Scientist: The target is a calponin-homology (CH) domain-containing protein: MLLDWCRAKTRGYEHVDIQNFSSSWSDGMAFCALVHHFFPEAFDYSQLSPQDRRRNFEVAFSAAETHAECPQLLDVEDMVRMKEPDWKCVYTYIQEFYRCLVQKGLVKTKKS

The starting design is a nanobody, numbered sequentially along its chain: EVQLVESGGGLVQAGGSLRLSCVASGIIIKNKFMAWYRQPPGNERDWVATILGHATLYADSVKGRFTVSRDNAKNTLYLQMNSLEPEDTATYYCWDRKRGIWGQGTLVTVSS

Predicted starting complex, target first:
Amino acid sequence: MLLDWCRAKTRGYEHVDIQNFSSSWSDGMAFCALVHHFFPEAFDYSQLSPQDRRRNFEVAFSAAETHAECPQLLDVEDMVRMKEPDWKCVYTYIQEFYRCLVQKGLVKTKKS
Amino acid sequence: EVQLVESGGGLVQAGGSLRLSCVASGIIIKNKFMAWYRQPPGNERDWVATILGHATLYADSVKGRFTVSRDNAKNTLYLQMNSLEPEDTATYYCWDRKRGIWGQGTLVTVSS
């Protein structure tokens, strides 16, 4: 289950407690934690703040594109404009990120 | 200026198949978040399927029977509907989330 995968990969990350594919992702920290789990050298997670939503989305999507070759499919301005992201947007983005990780050999095709 | 035009609806027997098309103009739909919704007679508009990049997501009621896809060269979104049931009777709409734009809808009637 994709939700359980997200929870496992972000365990121990400050400001992140993923419960859904909507409100849990609204400040961008969950995206950052997930990307950082796979690419800890990409940015310094300890310097991020939940209040800086725009920067959080920018950091996460940019790092995912650079290190996982996952295109920036979600628009930062669109994510910032919405108080709570559409769960379908988040879910499909995370599926694409997962697919990119599998292609790079960083994740097996089974849930891990 | 931006238009989404659905077509391919019609009357079909239960168990049959239809392929819906949504031709976009004034916007390029490549890699965009696009969705299909449907409005059964006398009911609210329900989400059916979503596509973002290579990722697709389906409502439980259509999973395994419907397939969403996109032809970037024709700037067209498709919904392949198989094993149709009378409960699939609805007006089907394609949706561009970023601009909040709906098409005019195409009516699908599934007779028993």

How does it sit?

Colleague: Every structure and outcome here is computed, with nothing measured at the bench. In CDR2, Leu52 nestles against the target's Leu73, Leu74, Thr92 and Tyr93, while Leu57 lies on its helical Trp87, Lys88, Tyr91 and Thr92. The binder's His54 hydrogen-bonds to target Glu96 and Arg99. From CDR1, Phe33 rests on target Lys88 and Cys89. In CDR3, Arg97 and Lys98 form salt bridges with target Asp78 and Asp75, respectively.

Scientist: What does T50V do in CDR2?

Colleague: Its predicted effect is positive. Thr50 only grazes the target's Lys88 and Thr92, whereas Val50 packs against Lys88. Replacing a hydroxyl with a methyl probably suits that lysine's hydrocarbon stem. Although Leu57 loses touch with target Thr92, this design becomes the baseline.

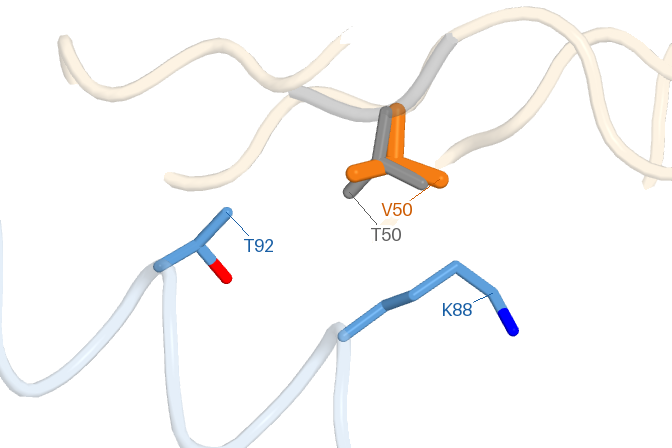
T50V beside Lys88 and Thr92, with the old side chain gray, the new one orange and target residues blue. Throughout, dashed lines are the polar contacts of just the one model drawn; the text counts only contacts that most of the models share.

Scientist: What about L52F and T56Y in CDR2, with R97D in CDR3?

Colleague: The prediction is strongly negative, with no reliable placement of the binder. Asp97 would put a negative charge where arginine pairs with target Asp78, but the three swaps can't be judged separately.

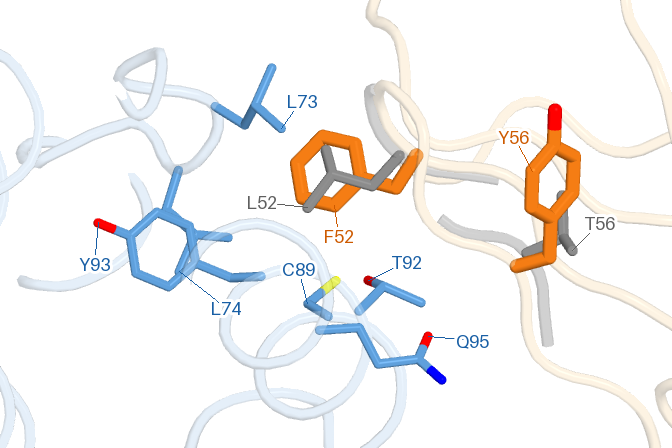
L52F and T56Y with target Leu73, Leu74, Thr92, Tyr93 and Gln95.

Scientist: And F33L alone, in CDR1?

Colleague: That has a large negative predicted effect. Phenylalanine covers the target's Lys88 and Cys89, while leucine keeps only Cys89. The broad ring seems to supply something that hydrophobicity alone doesn't.

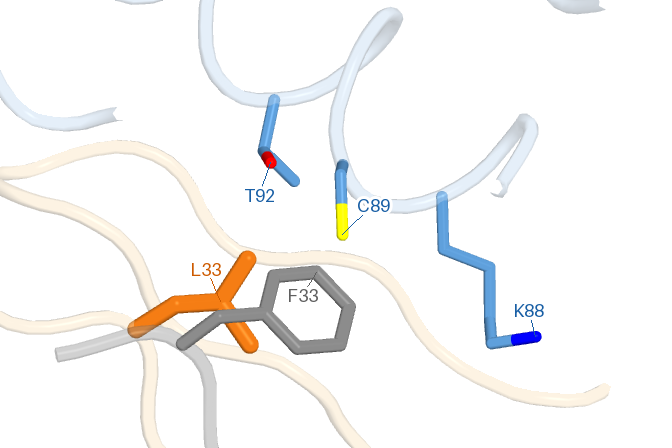
F33L near target Lys88, Cys89 and Thr92.

Scientist: Suppose we combine F33V, L52I and L57I.

Colleague: The predicted effect is sharply negative, and the complex has no dependable pose. All three remain hydrophobic but now branch next to the backbone, which may fit the target's surface poorly.

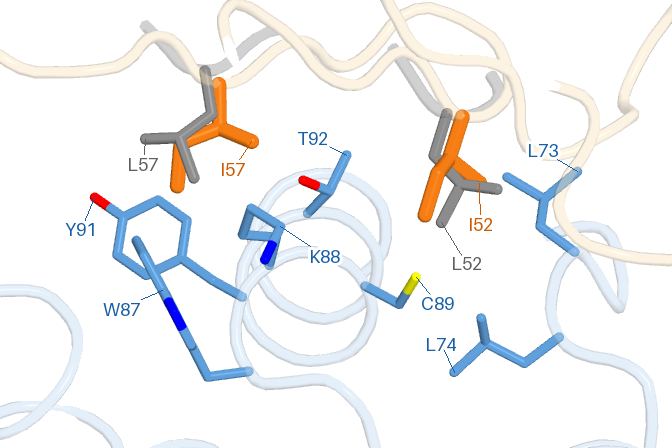
L52I and L57I with target Leu73, Leu74, Trp87, Tyr91 and Thr92.

Scientist: How do G53L, L57T and R97L fare?

Colleague: Their joint effect is predicted to be strongly negative. Leu53 reaches the target's Pro71, Leu73 and Glu96, and Thr57 hydrogen-bonds to its Thr92 and Gln95. However, Leu97 gives up the bridge to target Asp78, and both position 57 and Phe33 leave target Lys88. The new contacts apparently don't compensate.

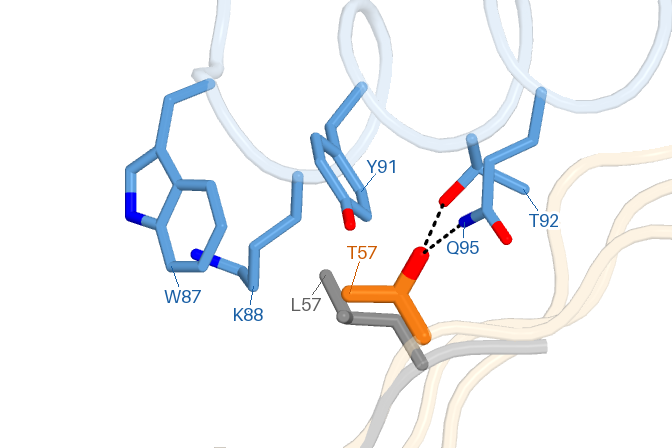
L57T among target Trp87, Lys88, Tyr91, Thr92 and Gln95.

Scientist: What happens with H54G in CDR2?

Colleague: It comes out heavily negative in the prediction. Histidine packs against and hydrogen-bonds to the target's Glu96 and Arg99, but glycine offers only a backbone bond to Arg99. Removing the side chain may also loosen the loop.

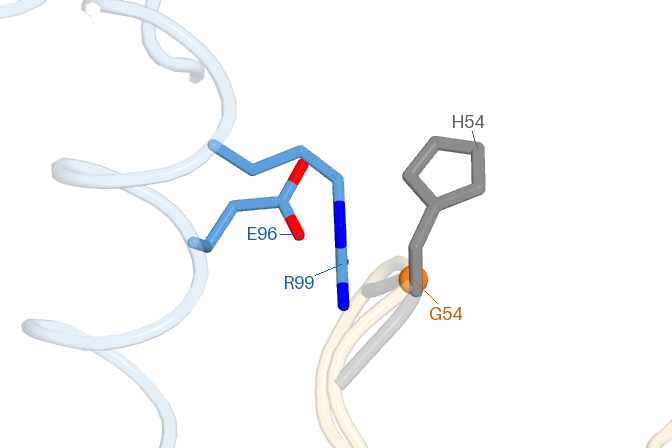
H54G beside target Glu96 and Arg99.

Scientist: Take three aromatic swaps: V50Y, R97F and K98F.

Colleague: The predicted effect is negative. Tyr50 still meets the target's Lys88, Phe97 lies on its Met82 and Asp86, and Phe98 on its Leu74, Asp78, Met82 and Cys89. Both CDR3 salt bridges vanish, though, and covering acidic groups with nonpolar rings may be costly.

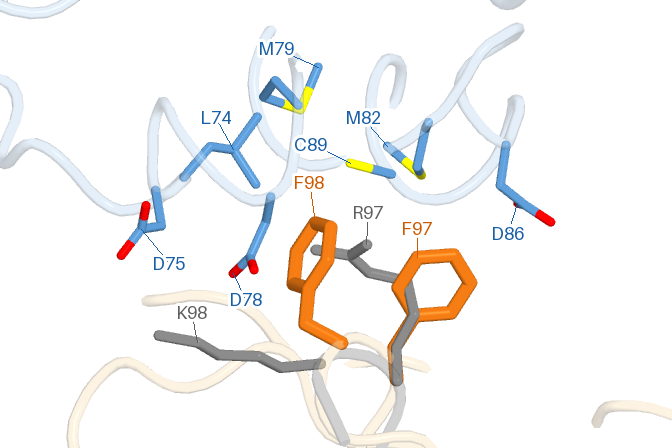
R97F and K98F with target Leu74, Asp75, Asp78, Met82, Asp86 and Cys89.

Scientist: And the polar set F33D, H54R and L57N?

Colleague: Strongly negative, by prediction, with no convincing docking. Asp33 and Asn57 replace hydrophobic groups that cover the target's helix around Lys88, a plausible cause, though Arg54 could contribute too.

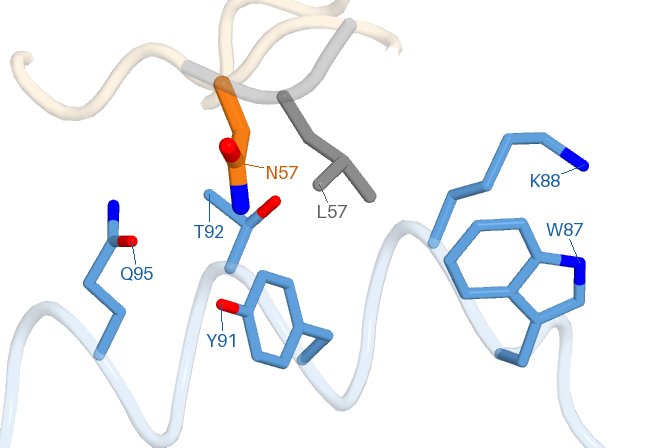
L57N with target Trp87, Lys88, Tyr91, Thr92 and Gln95.

Scientist: What of L52E, A55K and T56A, all in CDR2?

Colleague: Here the predicted effect is very negative, and the binder's position is uncertain. In the baseline pose, Glu52 would push a charge against the target's Leu73 and Leu74, and Lys55 might crowd its Thr92.

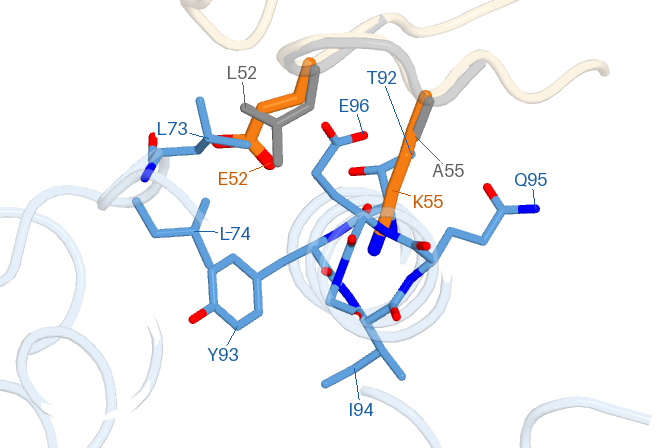
L52E and A55K overlaid on the baseline pose, near target Leu73, Leu74, Thr92 and Glu96.

Scientist: Does L52E behave differently with H54W and L57G?

Colleague: The prediction is again strongly negative, without a trustworthy pose. Besides the charge at 52, Gly57 removes the side chain lying on target Trp87, Lys88 and Tyr91. That leaves tryptophan's own effect unknown.

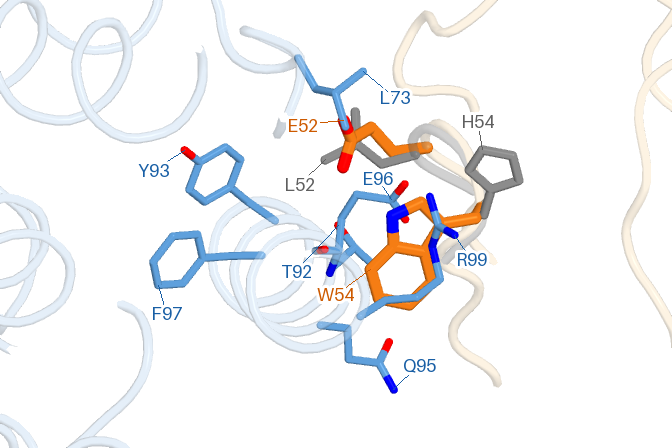
L52E and H54W overlaid on the baseline pose, near target Leu73, Tyr93, Glu96 and Arg99.

Scientist: How about F33M, H54Y and L57I?

Colleague: Together they have a large negative predicted effect, and no clear binding arrangement emerges. Losing the ring at 33 may matter, as it seems to with F33L, but no single swap can be blamed.

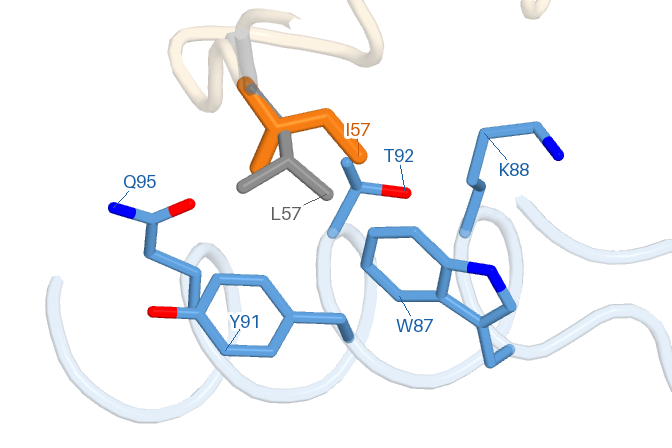
L57I with target Trp87, Lys88, Tyr91 and Thr92.

Scientist: What does L52F do by itself?

Colleague: Even alone, it is predicted to be strongly negative. Phenylalanine keeps the target's Leu73, Leu74 and Thr92 but misses Tyr93, and the binder's Ala55 loses its backbone bond to target Glu96. The larger ring probably displaces the loop.

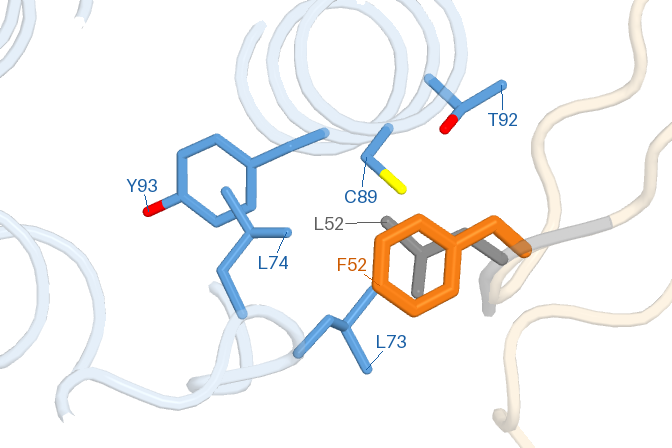
L52F among target Leu73, Leu74, Thr92 and Tyr93.

Scientist: Consider K30E in CDR1, with R97Q and K98R in CDR3.

Colleague: The predicted effect is positive, and all three enter the baseline. Position 30 has no lasting target contact before or after. Gln97 gives up the salt bridge, instead packing on the target's Met82 and Cys89 and hydrogen-bonding to its Asp86 backbone. Arg98 rests against target Asp78, while the binder's Lys32 now bridges both Asp75 and Asp78. His54 loses its hold, but the acidic patch keeps a charged partner. The gain belongs to the set as a whole.

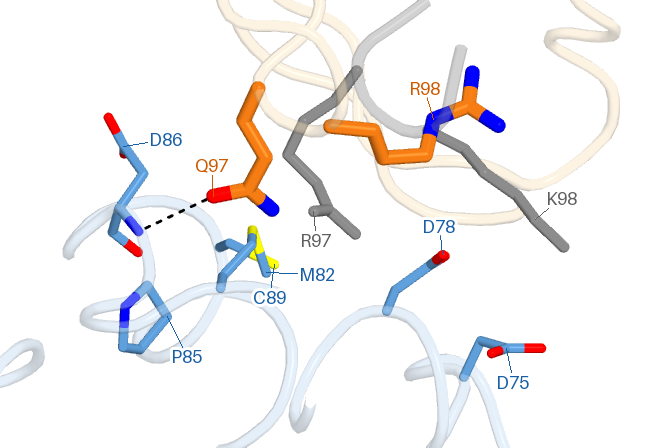
R97Q and K98R with target Asp75, Asp78, Met82, Asp86 and Cys89.

Scientist: What if R98K restores the lysine?

Colleague: That is negative in the prediction, so Arg98 stays. Lys98 bridges the target's Asp75 and Asp78, but Lys32 loses both those bridges, and Phe33 loses contact with target Asp86. The two lysines may compete for the same acids, whereas arginine lets Lys32 engage them.

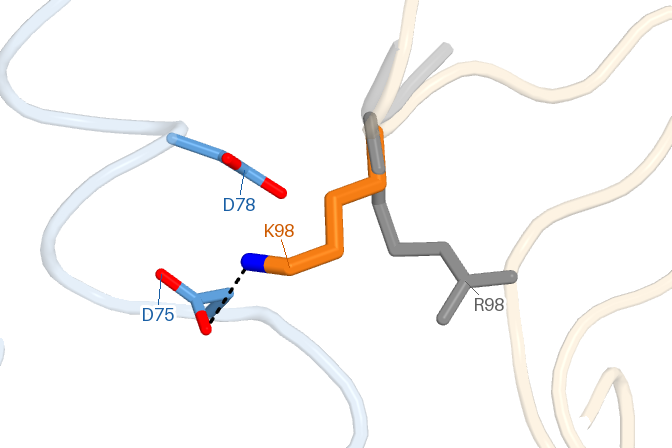
R98K beside target Asp75 and Asp78, with the old binder overlaid on the new pose.

Scientist: And H54Y alone, on this baseline?

Colleague: It has a positive predicted effect and is carried forward. His54 has no stable contact here, while tyrosine packs on the target's Pro71, Leu73 and Glu96 and hydrogen-bonds to Glu96. A larger ring with a polar tip seems suited to this mixed surface. The same swap appears with F33M and L57I on the earlier baseline, so a group's result can hide a useful member.

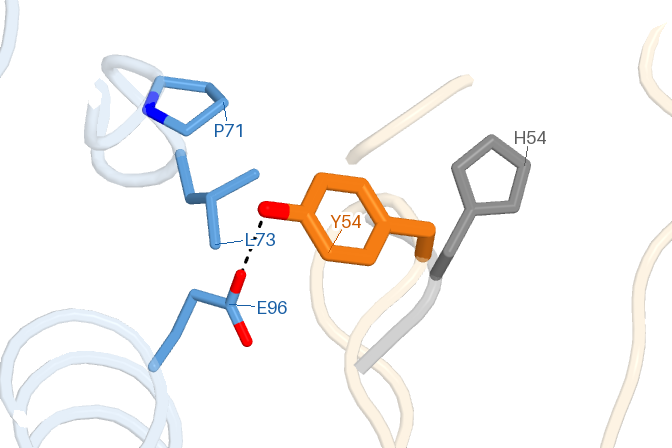
H54Y with target Pro71, Leu73 and Glu96.

Scientist: What about K32G, L52I and L57Y?

Colleague: The predicted effect is strongly negative. Ile52 keeps leucine's partners, and Tyr57 adds target Trp87 to its contact with Tyr91. But Gly32 forfeits both salt bridges, and the binder's Tyr37 and Gln97 lose hydrogen bonds to target Lys88 and Asp86. Arg98 gains a bridge to Asp78, apparently too little. Losing Lys32 is a likely contributor, though it isn't isolated.

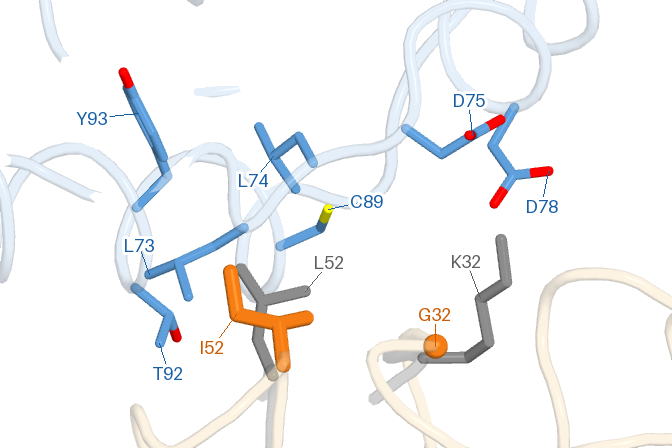
L52I and K32G with target Leu73, Leu74, Asp75, Asp78, Thr92 and Tyr93.

Scientist: Which design is best overall?

Colleague: The one carrying K30E, T50V, H54Y, R97Q and K98R. Its predicted effect relative to the start is strongly positive, and its modelled interface is confident. Its sequence is: EVQLVESGGGLVQAGGSLRLSCVASGIIIENKFMAWYRQPPGNERDWVAVILGYATLYADSVKGRFTVSRDNAKNTLYLQMNSLEPEDTATYYCWDQRRGIWGQGTLVTVSS

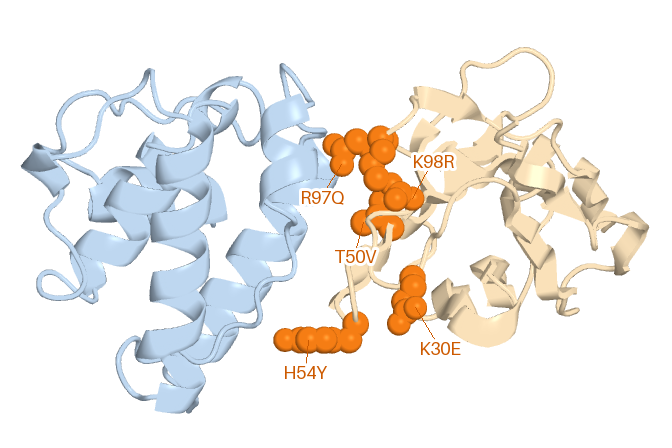
The final complex, with the target pale blue, the binder pale orange and side chains that differ from the start as orange spheres.

Scientist: So what does this target want from a binder?

Colleague: The predictions favor a closely fitted hydrophobic center: Phe33 and Val50 against the target's Lys88, Leu52 against its Leu73, Leu74, Thr92 and Tyr93, and Leu57 on its Tyr91. Framework Trp47 and Tyr37 also meet target Lys88. Around that center, they favor tyrosine at 54 for packing and a hydrogen bond to target Glu96, and Lys32 facing target Asp75 and Asp78, with arginine rather than lysine at 98. Gln97 fits beside the target's Met82 and Asp86 backbone.

They argue against leucine at 33, phenylalanine at 52 and glycine at 54. Less certainly, since those swaps come in groups, they disfavor charges in the hydrophobic center and nonpolar rings over the acidic patch.